Designing a minibinder against a YlmC/YmxH family sporulation protein

The target is a YlmC/YmxH family sporulation protein from Mycoplasmatota, possibly a single domain of it.

Target sequence: MLLSELADKDVINEKDGSKIGKITDVEIDTNTGNITSIKVQAGMKIMQLVTRKDATRIPWQNIIKIGNDVIIVDYSYHGKTLKQSSN

Starting binder sequence: PSIITINLEKLNNRELRSYLRIIAKAIGGPLARKLLAAAEAEEDEEGEEKMEEAFVELFLSQKS

Predicted starting complex, target first:
Amino acid sequence: MLLSELADKDVINEKDGSKIGKITDVEIDTNTGNITSIKVQAGMKIMQLVTRKDATRIPWQNIIKIGNDVIIVDYSYHGKTLKQSSN
Amino acid sequence: PSIITINLEKLNNRELRSYLRIIAKAIGGPLARKLLAAAEAEEDEEGEEKMEEAFVELFLSQKS
């Protein structure tokens, strides 16, 4: 699998079937070598006006499945909620 | 513990090479050997592809 294919997968919230976005960043703990979370941004491309405050951090343990076309996650809203109708 | 962030949209090959070495030391084993081999690859298109492949394998290995 190419890095570009991984980065192009849609990240889908299992709880409501909504599309959160696509992976932009991967966070890694260098002491363990473990991935701790991914950052996901909705809809916007990096070559347009994009801020990092738009990104949703999804803990690695909340990733359920990495499929051919989609990444399935279990994301819970914590006071700072993604709107359910947004793509 | 030191948390690094790898930006998939602006991937810097020299930076990725450095990170792969650090991660390999932390995890050890057969995957570490693959990461180190990729980090030692030439600084050309083939070497870049090897580093990207190694990173994707690291990413996928953590869901098995």
């Amino acid at each position: 699998m190419l890095l570009s294919e991984l980065a192009d997968k849609d990240v889908i919230n299992e709880k409501d079937g909504s599309k959160i976005g696509k992976i932009t960043d991967v966070e890694i703990d260098t002491n363990t070598g473990n991935i701790t979370s991914i950052k996901v941004q909705a809809g916007m491309k990096i070559m347009q006006l994009v801020t990092r405050k738009d990104a949703t951090r999804i803990p690695w343990q909340n990733i359920i499945k990495i499929g051919n076309d989609v990444i399935i996650v279990d994301y819970s809203y914590h006071g700072k909620t993604l709107k359910q109708s947004s793509n | 513990p030191s948390i690094i962030t790898i930006n998939l949209e602006k991937l810097n090959n020299r930076e990725l090479r450095s990170y792969l070495r650090i991660i390999a030391k932390a995890i050890g084993g057969p995957l570490a050997r693959k990461l180190l081999a990729a980090a030692e690859a030439e600084e050309d298109e083939e070497g870049e592809e090897k580093m990207e492949e190694a990173f994707v394998e690291l990413f996928l290995s953590q869901k098995s």

All structures here were modelled, and every effect on binding is a prediction drawn from them, not a measurement.

1. The first mutant combined I3R and K10V. In the binder's strand, I3 lay against target I28 and D29, while loop residue K10 had no lasting contact. With both mutations in place, the target was predicted to be engaged about as well as before, and the starting design stayed. R3 only grazed target I28, D29 and T36, and V10 made no regular contact, suggesting that neither position carried much of the interface.

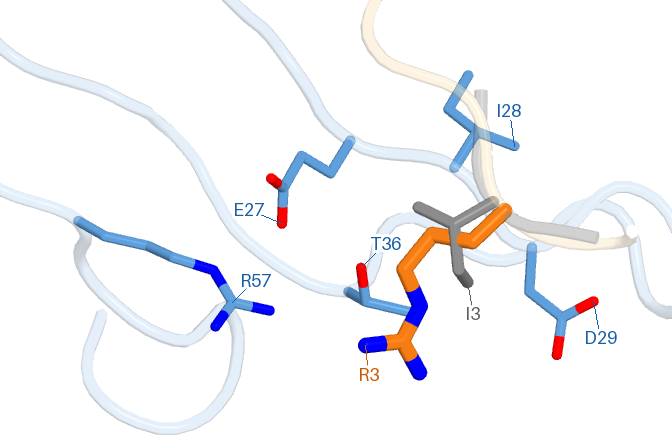
I3R near target I28, D29 and T36, with the old side chain gray, the new one orange and target residues blue. In every panel, a dashed line is a polar contact in that particular model; the text follows the consensus of the predictions, so the two can differ.

2. Binder P1, which brushed target D29 and N31, was mutated together with E49, a third-helix residue with no stable contact. P1S and E49R made a likely better binder, which became the best design so far. Neither new residue held a contact with the target, so the contacts did not explain the gain.

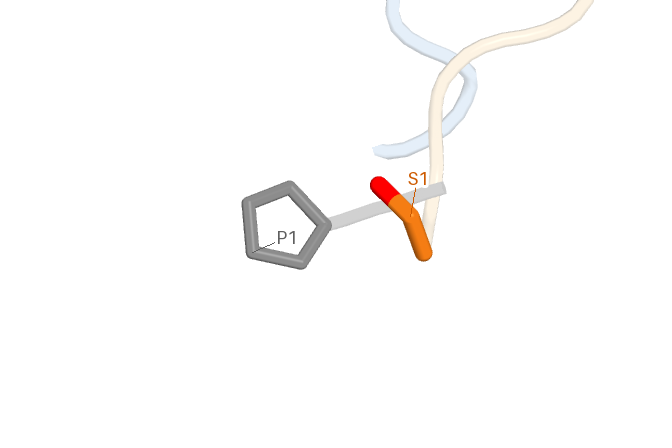
P1S, with the old binder laid onto the new pose and no target residue close enough to draw.

3. Next came I3V, I6K, F59K and L60E. Binder I3 touched target D29, and I6 shared a backbone hydrogen bond with target V26. In the third helix, F59 nestled among target L6, V26, I35, I38, W60 and I66, and L60 met M1 and I66. Applied to the best design so far, the set strongly disfavored predicted binding and was dropped. No reliable complex emerged. Three nonpolar residues had become charged, and burying a charge without a partner was probably too costly.

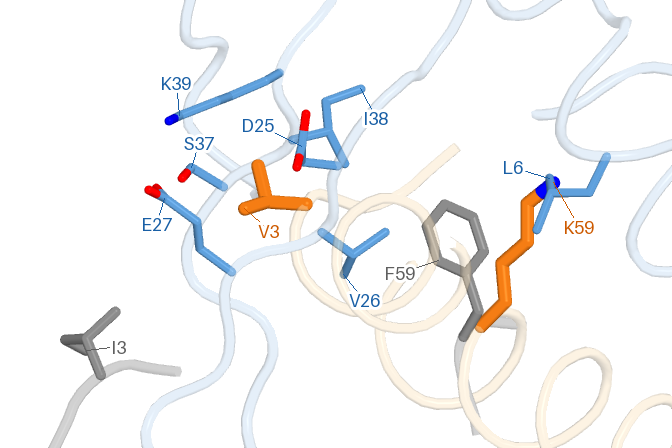
F59K and I3V laid onto the earlier pose, with target L6, V26, E27 and I38.

4. E9N and K63L changed two binder loop residues, which rested on target T24 and on target K65 and I66, respectively. The pair was predicted to be affinity-neutral and was not kept. N9 skimmed target I23 and T24, while L63 lay against W60 and I66. Leucine may simply have stood in for the nonpolar stem of lysine.

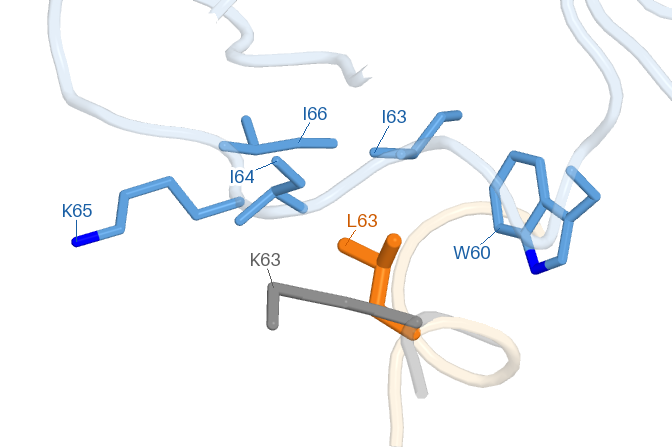
K63L beside target W60, K65 and I66.

5. S2P and L11I altered the loops flanking the binder's strand. S2 hydrogen-bonded to target D29, T30 and N31, and L11 just reached target L3. The predicted outcome was a gain of affinity, and both mutations were carried forward. P2 kept the backbone bonds to target T30 but lost those to D29 and N31, while I11 settled against target L3. Binder L8 also gained contact with target A7, and F59 with target I23. A stiffer strand entrance or closer nonpolar packing could have been responsible.

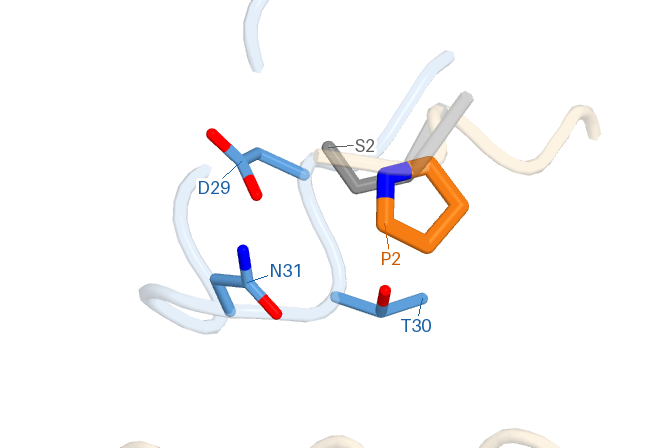
S2P beside target D29, T30 and N31.

6. This mutant carried I6V, E9D, Y19D and L58F. Binder I6 paired with the backbone of target V26, E9 touched target T24, first-helix Y19 had no steady partner, and third-helix L58 grazed target I28 and G33. As I read the prediction, the set was a gain for binding, and it became the best design so far. V6 and D9 preserved the old contacts, and D19 added none. F58 now pressed against target I28, G33 and I35, although binder T5 and L8 shed some contacts. The larger ring plausibly covered this nonpolar patch better, but no mutation was tested alone.

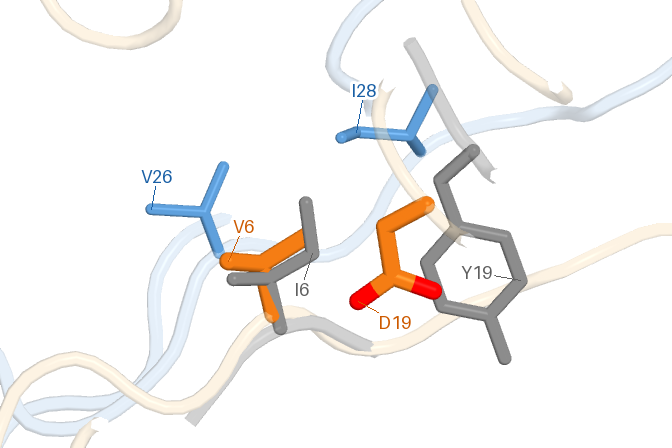
I6V and Y19D, with target V26 and I28.

7. P2I and F59Y followed. Binder P2 made backbone bonds to target T30, and F59 sat among target L6, V26, I35, W60 and I66. With these mutations, the target was predicted to be engaged far worse than by the best design so far, and they were discarded. The binder could not be placed with confidence. Tyrosine's hydroxyl may have lacked room or a partner in the greasy pocket, though losing the proline could also have mattered.

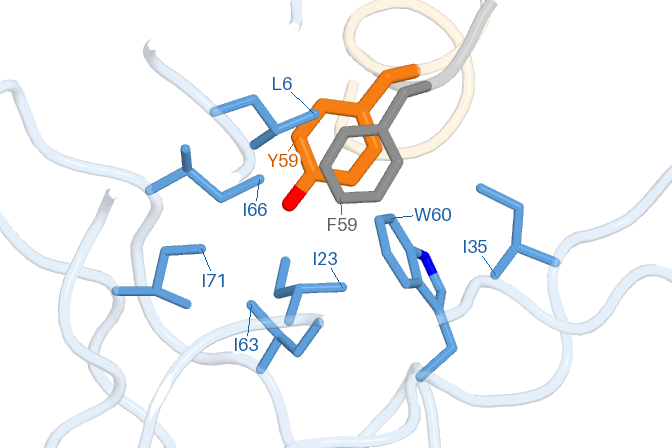
F59Y laid onto the earlier pose, with target L6, I35, W60 and I66.

8. I22F and F55M changed the binder's first and third helices, where I22 touched target T30 and F55 covered target L3 and V26. The result was likely a poorer binder and was set aside. F22 still reached target T30, but M55 lost V26 and only brushed L3. Among other shifts, binder L8 lost target I23 and F58 lost G33. Flexible methionine perhaps filled the space less well than a flat ring.

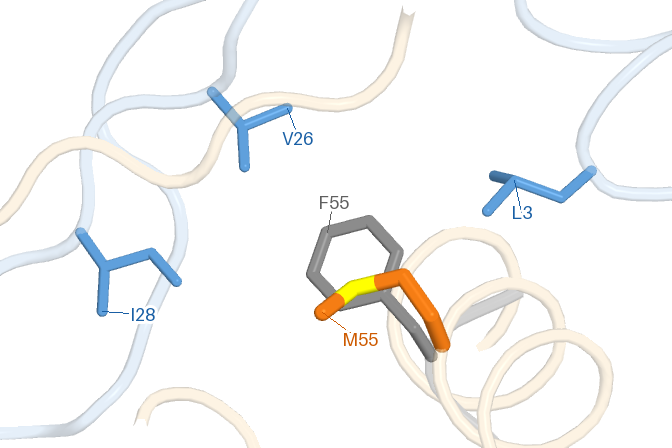
F55M near target L3, V26 and I28.

9. I4V and I23T shortened two binder isoleucines. Strand residue I4 paired with the backbone of target I28 and lay against I28 and T30, and first-helix I23 also touched target I28. Together the mutations heavily disfavored computed binding and were not adopted. Both new residues kept their partners, while binder D9 lost target T24 and F58 lost G33. These small shifts hardly explained so large a drop. Smaller side chains, one of them polar, may have loosened the packing around target I28 or within the binder.

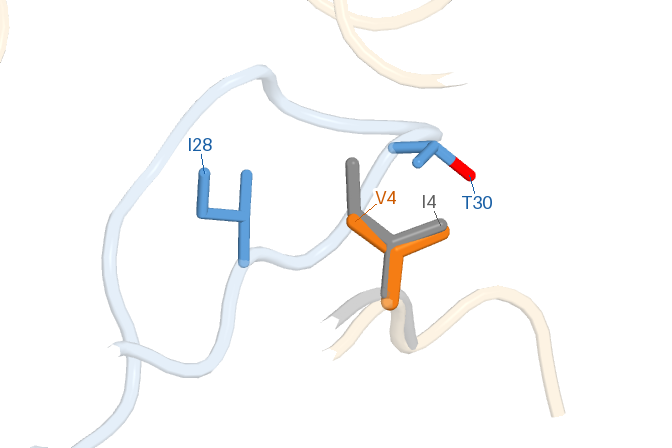
I4V beside target I28 and T30.

10. The next pair was L8E and A26G. Just past the binder's strand, L8 lay against target L3, I23 and V26 and made a backbone bond with T24. First-helix A26 lightly touched the target loop from T30 to G33. The pair was predicted to reduce affinity and was dropped. E8 kept only a glancing contact with target T24, and G26 still skimmed the loop. New hydrogen bonds from binder I27 to target T32 and from binder Q62 to target N34 did not compensate. A carboxylate probably suited leucine's nonpolar site poorly, and glycine may have weakened the helix.

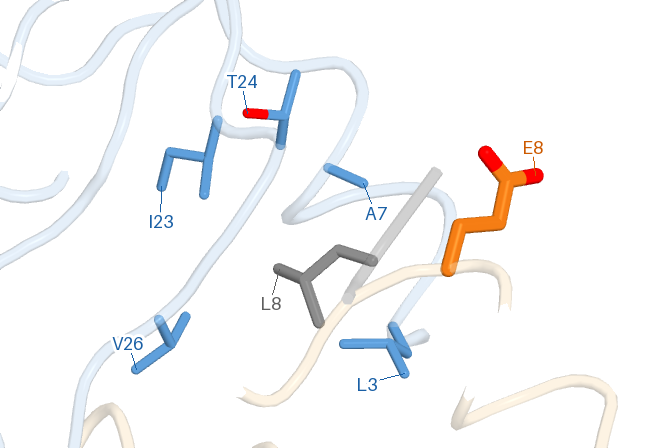
L8E near target L3, I23, T24 and V26.

11. I4W, T5N, V6H and Q62Y came together. Binder I4 and V6 paired with the backbones of target I28 and V26, and T5 touched target D25. At the end of the third helix, Q62 lay along target N34, I35 and W60, hydrogen-bonding to the last two. The prediction was a large loss of affinity, so none was kept. No dependable binding geometry was found. Bulky rings may have crowded the strand pairing, and tyrosine may not have reproduced glutamine's bond to the target backbone.

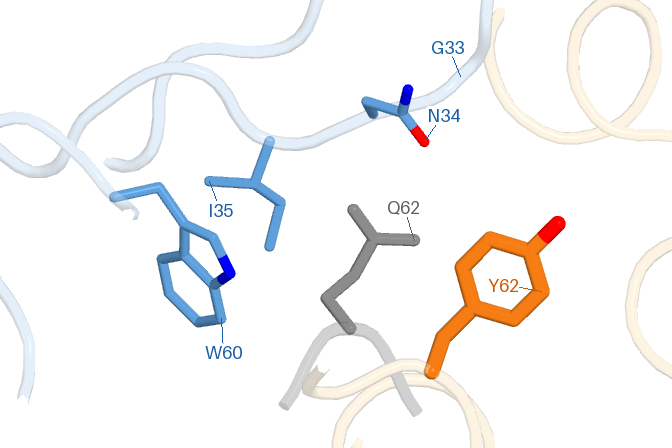
Q62Y laid onto the earlier pose, with target G33, N34, I35 and W60.

12. I3T and D9K replaced binder residues that touched target D29 and T24, respectively. To my eye, the modelled result was neither a gain nor a loss for binding, and the best design so far stood. T3 shifted to target I28, while K9 kept T24 and added a hydrogen bond to the backbone of target A7. Position 9 had now accepted acidic, neutral and basic side chains, as might be expected of a partly exposed site.

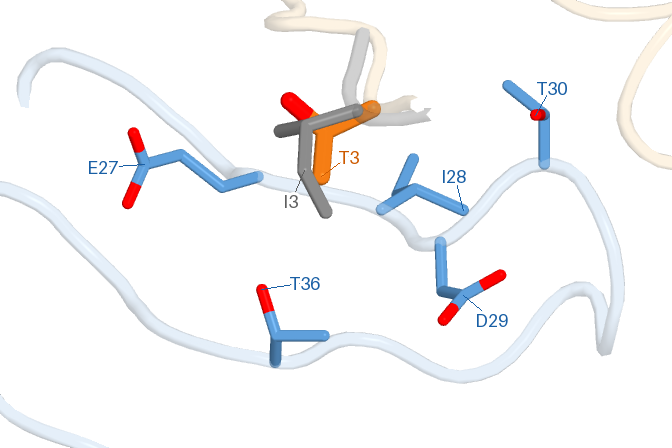
I3T near target E27, I28 and D29.

13. V6L and L8W enlarged two binder residues. V6 paired with the backbone of target V26, and L8 paired with T24 while contacting target L3, I23 and V26. With both in place, predicted engagement was far worse, and the mutant was discarded. The backbone bonds survived, and W8 even added target L6 and A7 to its contacts, though binder D9 lost target T24. More contact did not mean a better prediction. Tryptophan may have overfilled the site, or leucine may have suited the strand less than the β-branched valine and isoleucine.

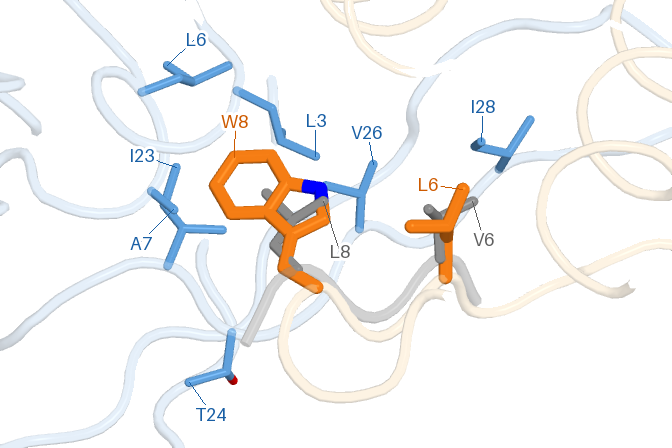
L8W and V6L, with target L3, L6, A7, I23, T24 and V26.

14. This mutant combined I3T, N7L, F58Y and K63F. Binder I3 touched target D29, N7 hydrogen-bonded to target D25, and F58 covered target I28, G33 and I35. Binder K63 lay along target W60, I63 and I66 and bonded to the I63 backbone. The result was likely a much poorer binder and was not retained. Its placement on the target was uncertain. Since I3T had been tolerated in mutant 12, suspicion fell on the other three: leucine could not make asparagine's side-chain hydrogen bond, tyrosine brought a hydroxyl to a nonpolar patch, and phenylalanine added rigid bulk.

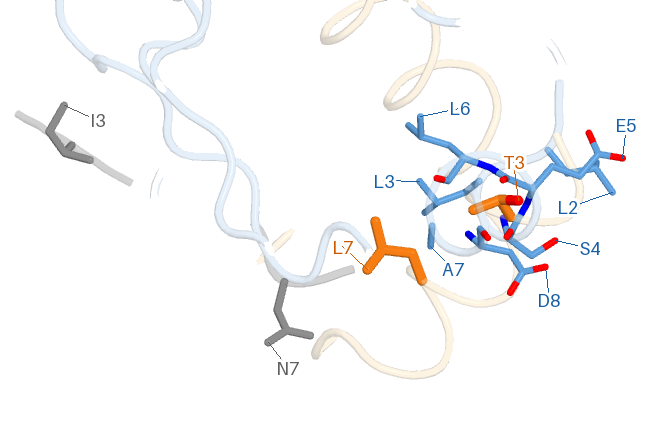
N7L and I3T laid onto the earlier pose, with the target stretch from L2 to D8.

15. L8D and F55L changed two binder residues that both rested on target L3 and V26, with L8 also engaging target I23 and T24. Applied to the best design so far, they sharply disfavored modelled binding and were dropped. D8 and L55 each kept only a faint touch on target L3, and the backbone bond to T24 disappeared. The likely cause was that one nonpolar patch had been uncovered from two sides.

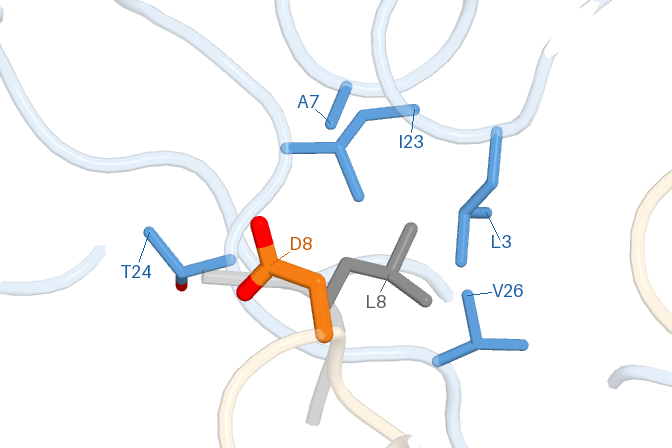
L8D near target L3, I23, T24 and V26.

16. Next were V6K and F58L. Binder V6 paired with the backbone of target V26, and F58 lay over target I28, G33 and I35. The pair was predicted to be strongly affinity-reducing and was not kept. K6 retained the backbone bond, but L58 lost target I28 and merely grazed G33 and I35. Because earlier designs had bound with L58 in the models, a charge beside target V26 and I28 seemed the likelier main cause, with the lost ring perhaps adding to it.

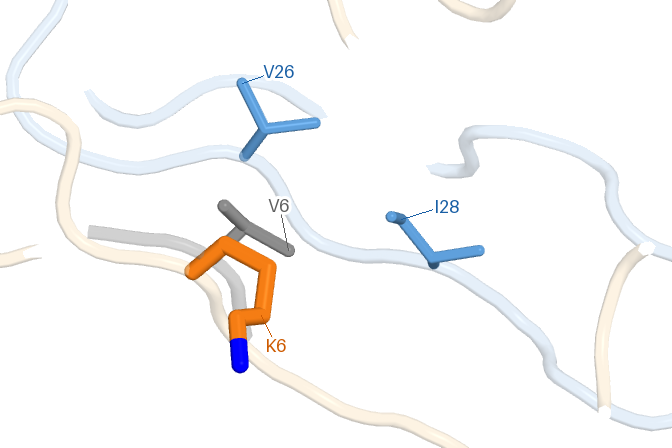
V6K beside target V26 and I28.

17. L8P and G28P put prolines in two binder loops. L8 contacted target L3, I23 and V26 and paired with T24, whereas G28 had no persistent contact. The computed outcome was a loss of affinity, and the mutant was set aside. P8 touched target L3, A7 and I23 but lost V26 and the T24 bond, and P28 made no regular contact. Proline's missing backbone NH could account for the broken bond, and replacing glycine may have strained the other loop.

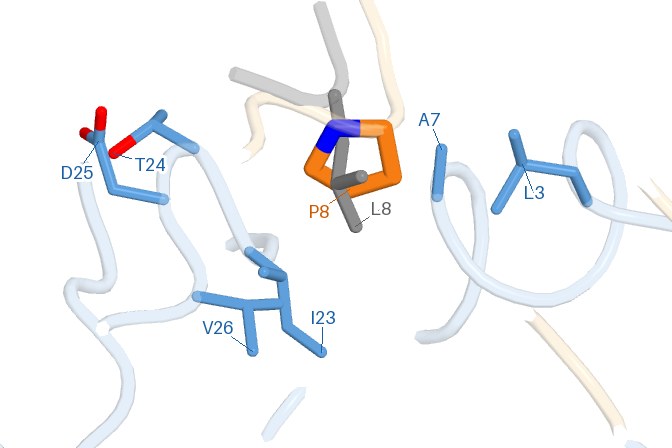
L8P near target L3, A7, I23, T24 and V26.

18. F55R and F59A replaced two rings on the binder's third helix. F55 covered target L3 and V26, and F59 reached target L6, V26, I35, W60 and I66. I read the prediction as a large loss for binding, and neither mutation went forward. The modelling gave no trustworthy complex. Alanine presumably left the pocket empty, while arginine brought a charge to a nonpolar surface.

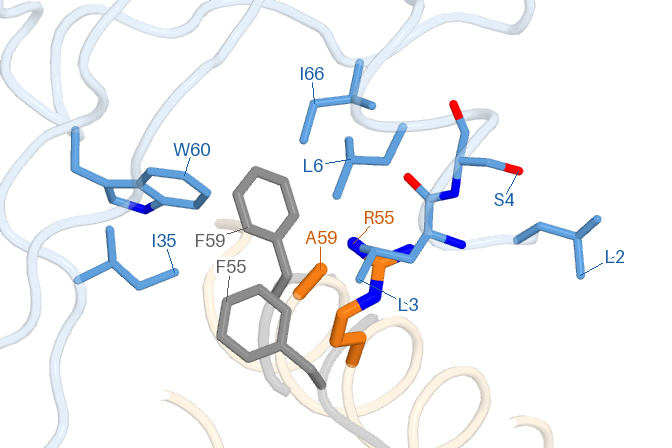
F59A and F55R laid onto the earlier pose, with target L3, L6, I35, W60 and I66.

19. T5S and F59E changed the binder's strand contact with target D25 and its ring among target L6, V26, I35, W60 and I66. With these in place, the target was predicted to be engaged far worse, and the mutant was dropped. No convincing arrangement was obtained. Serine was a mild change, so a buried glutamate was the likelier cause. Lysine, tyrosine, alanine and glutamate at position 59 had all accompanied this outcome, though always with other mutations.

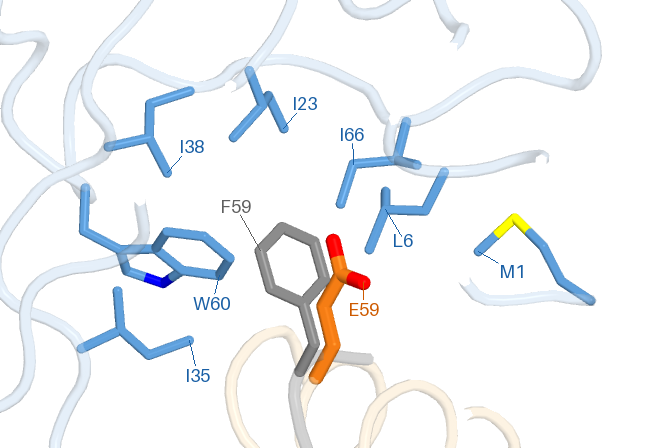
F59E laid onto the earlier pose, with target L6, I35, I38, W60 and I66.

The overall best was mutant 6, carrying P1S, S2P, I6V, E9D, L11I, Y19D, E49R and L58F. It was predicted to bind far better than the starting design, with a confidently modelled interface.

Final binder sequence: SPIITVNLDKINNRELRSDLRIIAKAIGGPLARKLLAAAEAEEDEEGERKMEEAFVEFFLSQKS

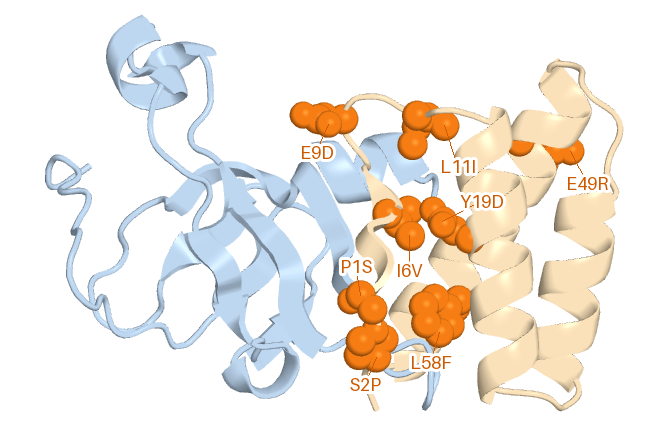
The final complex, with the target pale blue, the binder pale orange and side chains that differ from the start as orange spheres.

The predictions favored a binder that paired its backbone with target T30, I28, V26 and T24 through positions 2, 4, 6 and 8, and covered the neighboring nonpolar surface. The preferred side chains were proline at 2, isoleucine at 4 and 23 around target I28, valine or isoleucine at 6, and leucine at 8 and isoleucine at 11 against target L3. The third helix did best with three phenylalanines: F55 over target L3 and V26, F58 over I28, G33 and I35, and F59 in the pocket of L6, V26, I35, W60 and I66. Binder N7 and Q62 supplied hydrogen bonds to target D25 and I35, while positions 3, 9 and 10 tolerated varied chemistry and 63 accepted lysine or leucine.

Since mutations always came in groups, these single-position preferences remain inferences. The predictions argued against charges at binder positions 6, 8, 55 and 59, tyrosine at 58 or 59, large rings at 4, 6 or 8, proline at 8, and smaller side chains where the binder covered target L3, V26 and I28.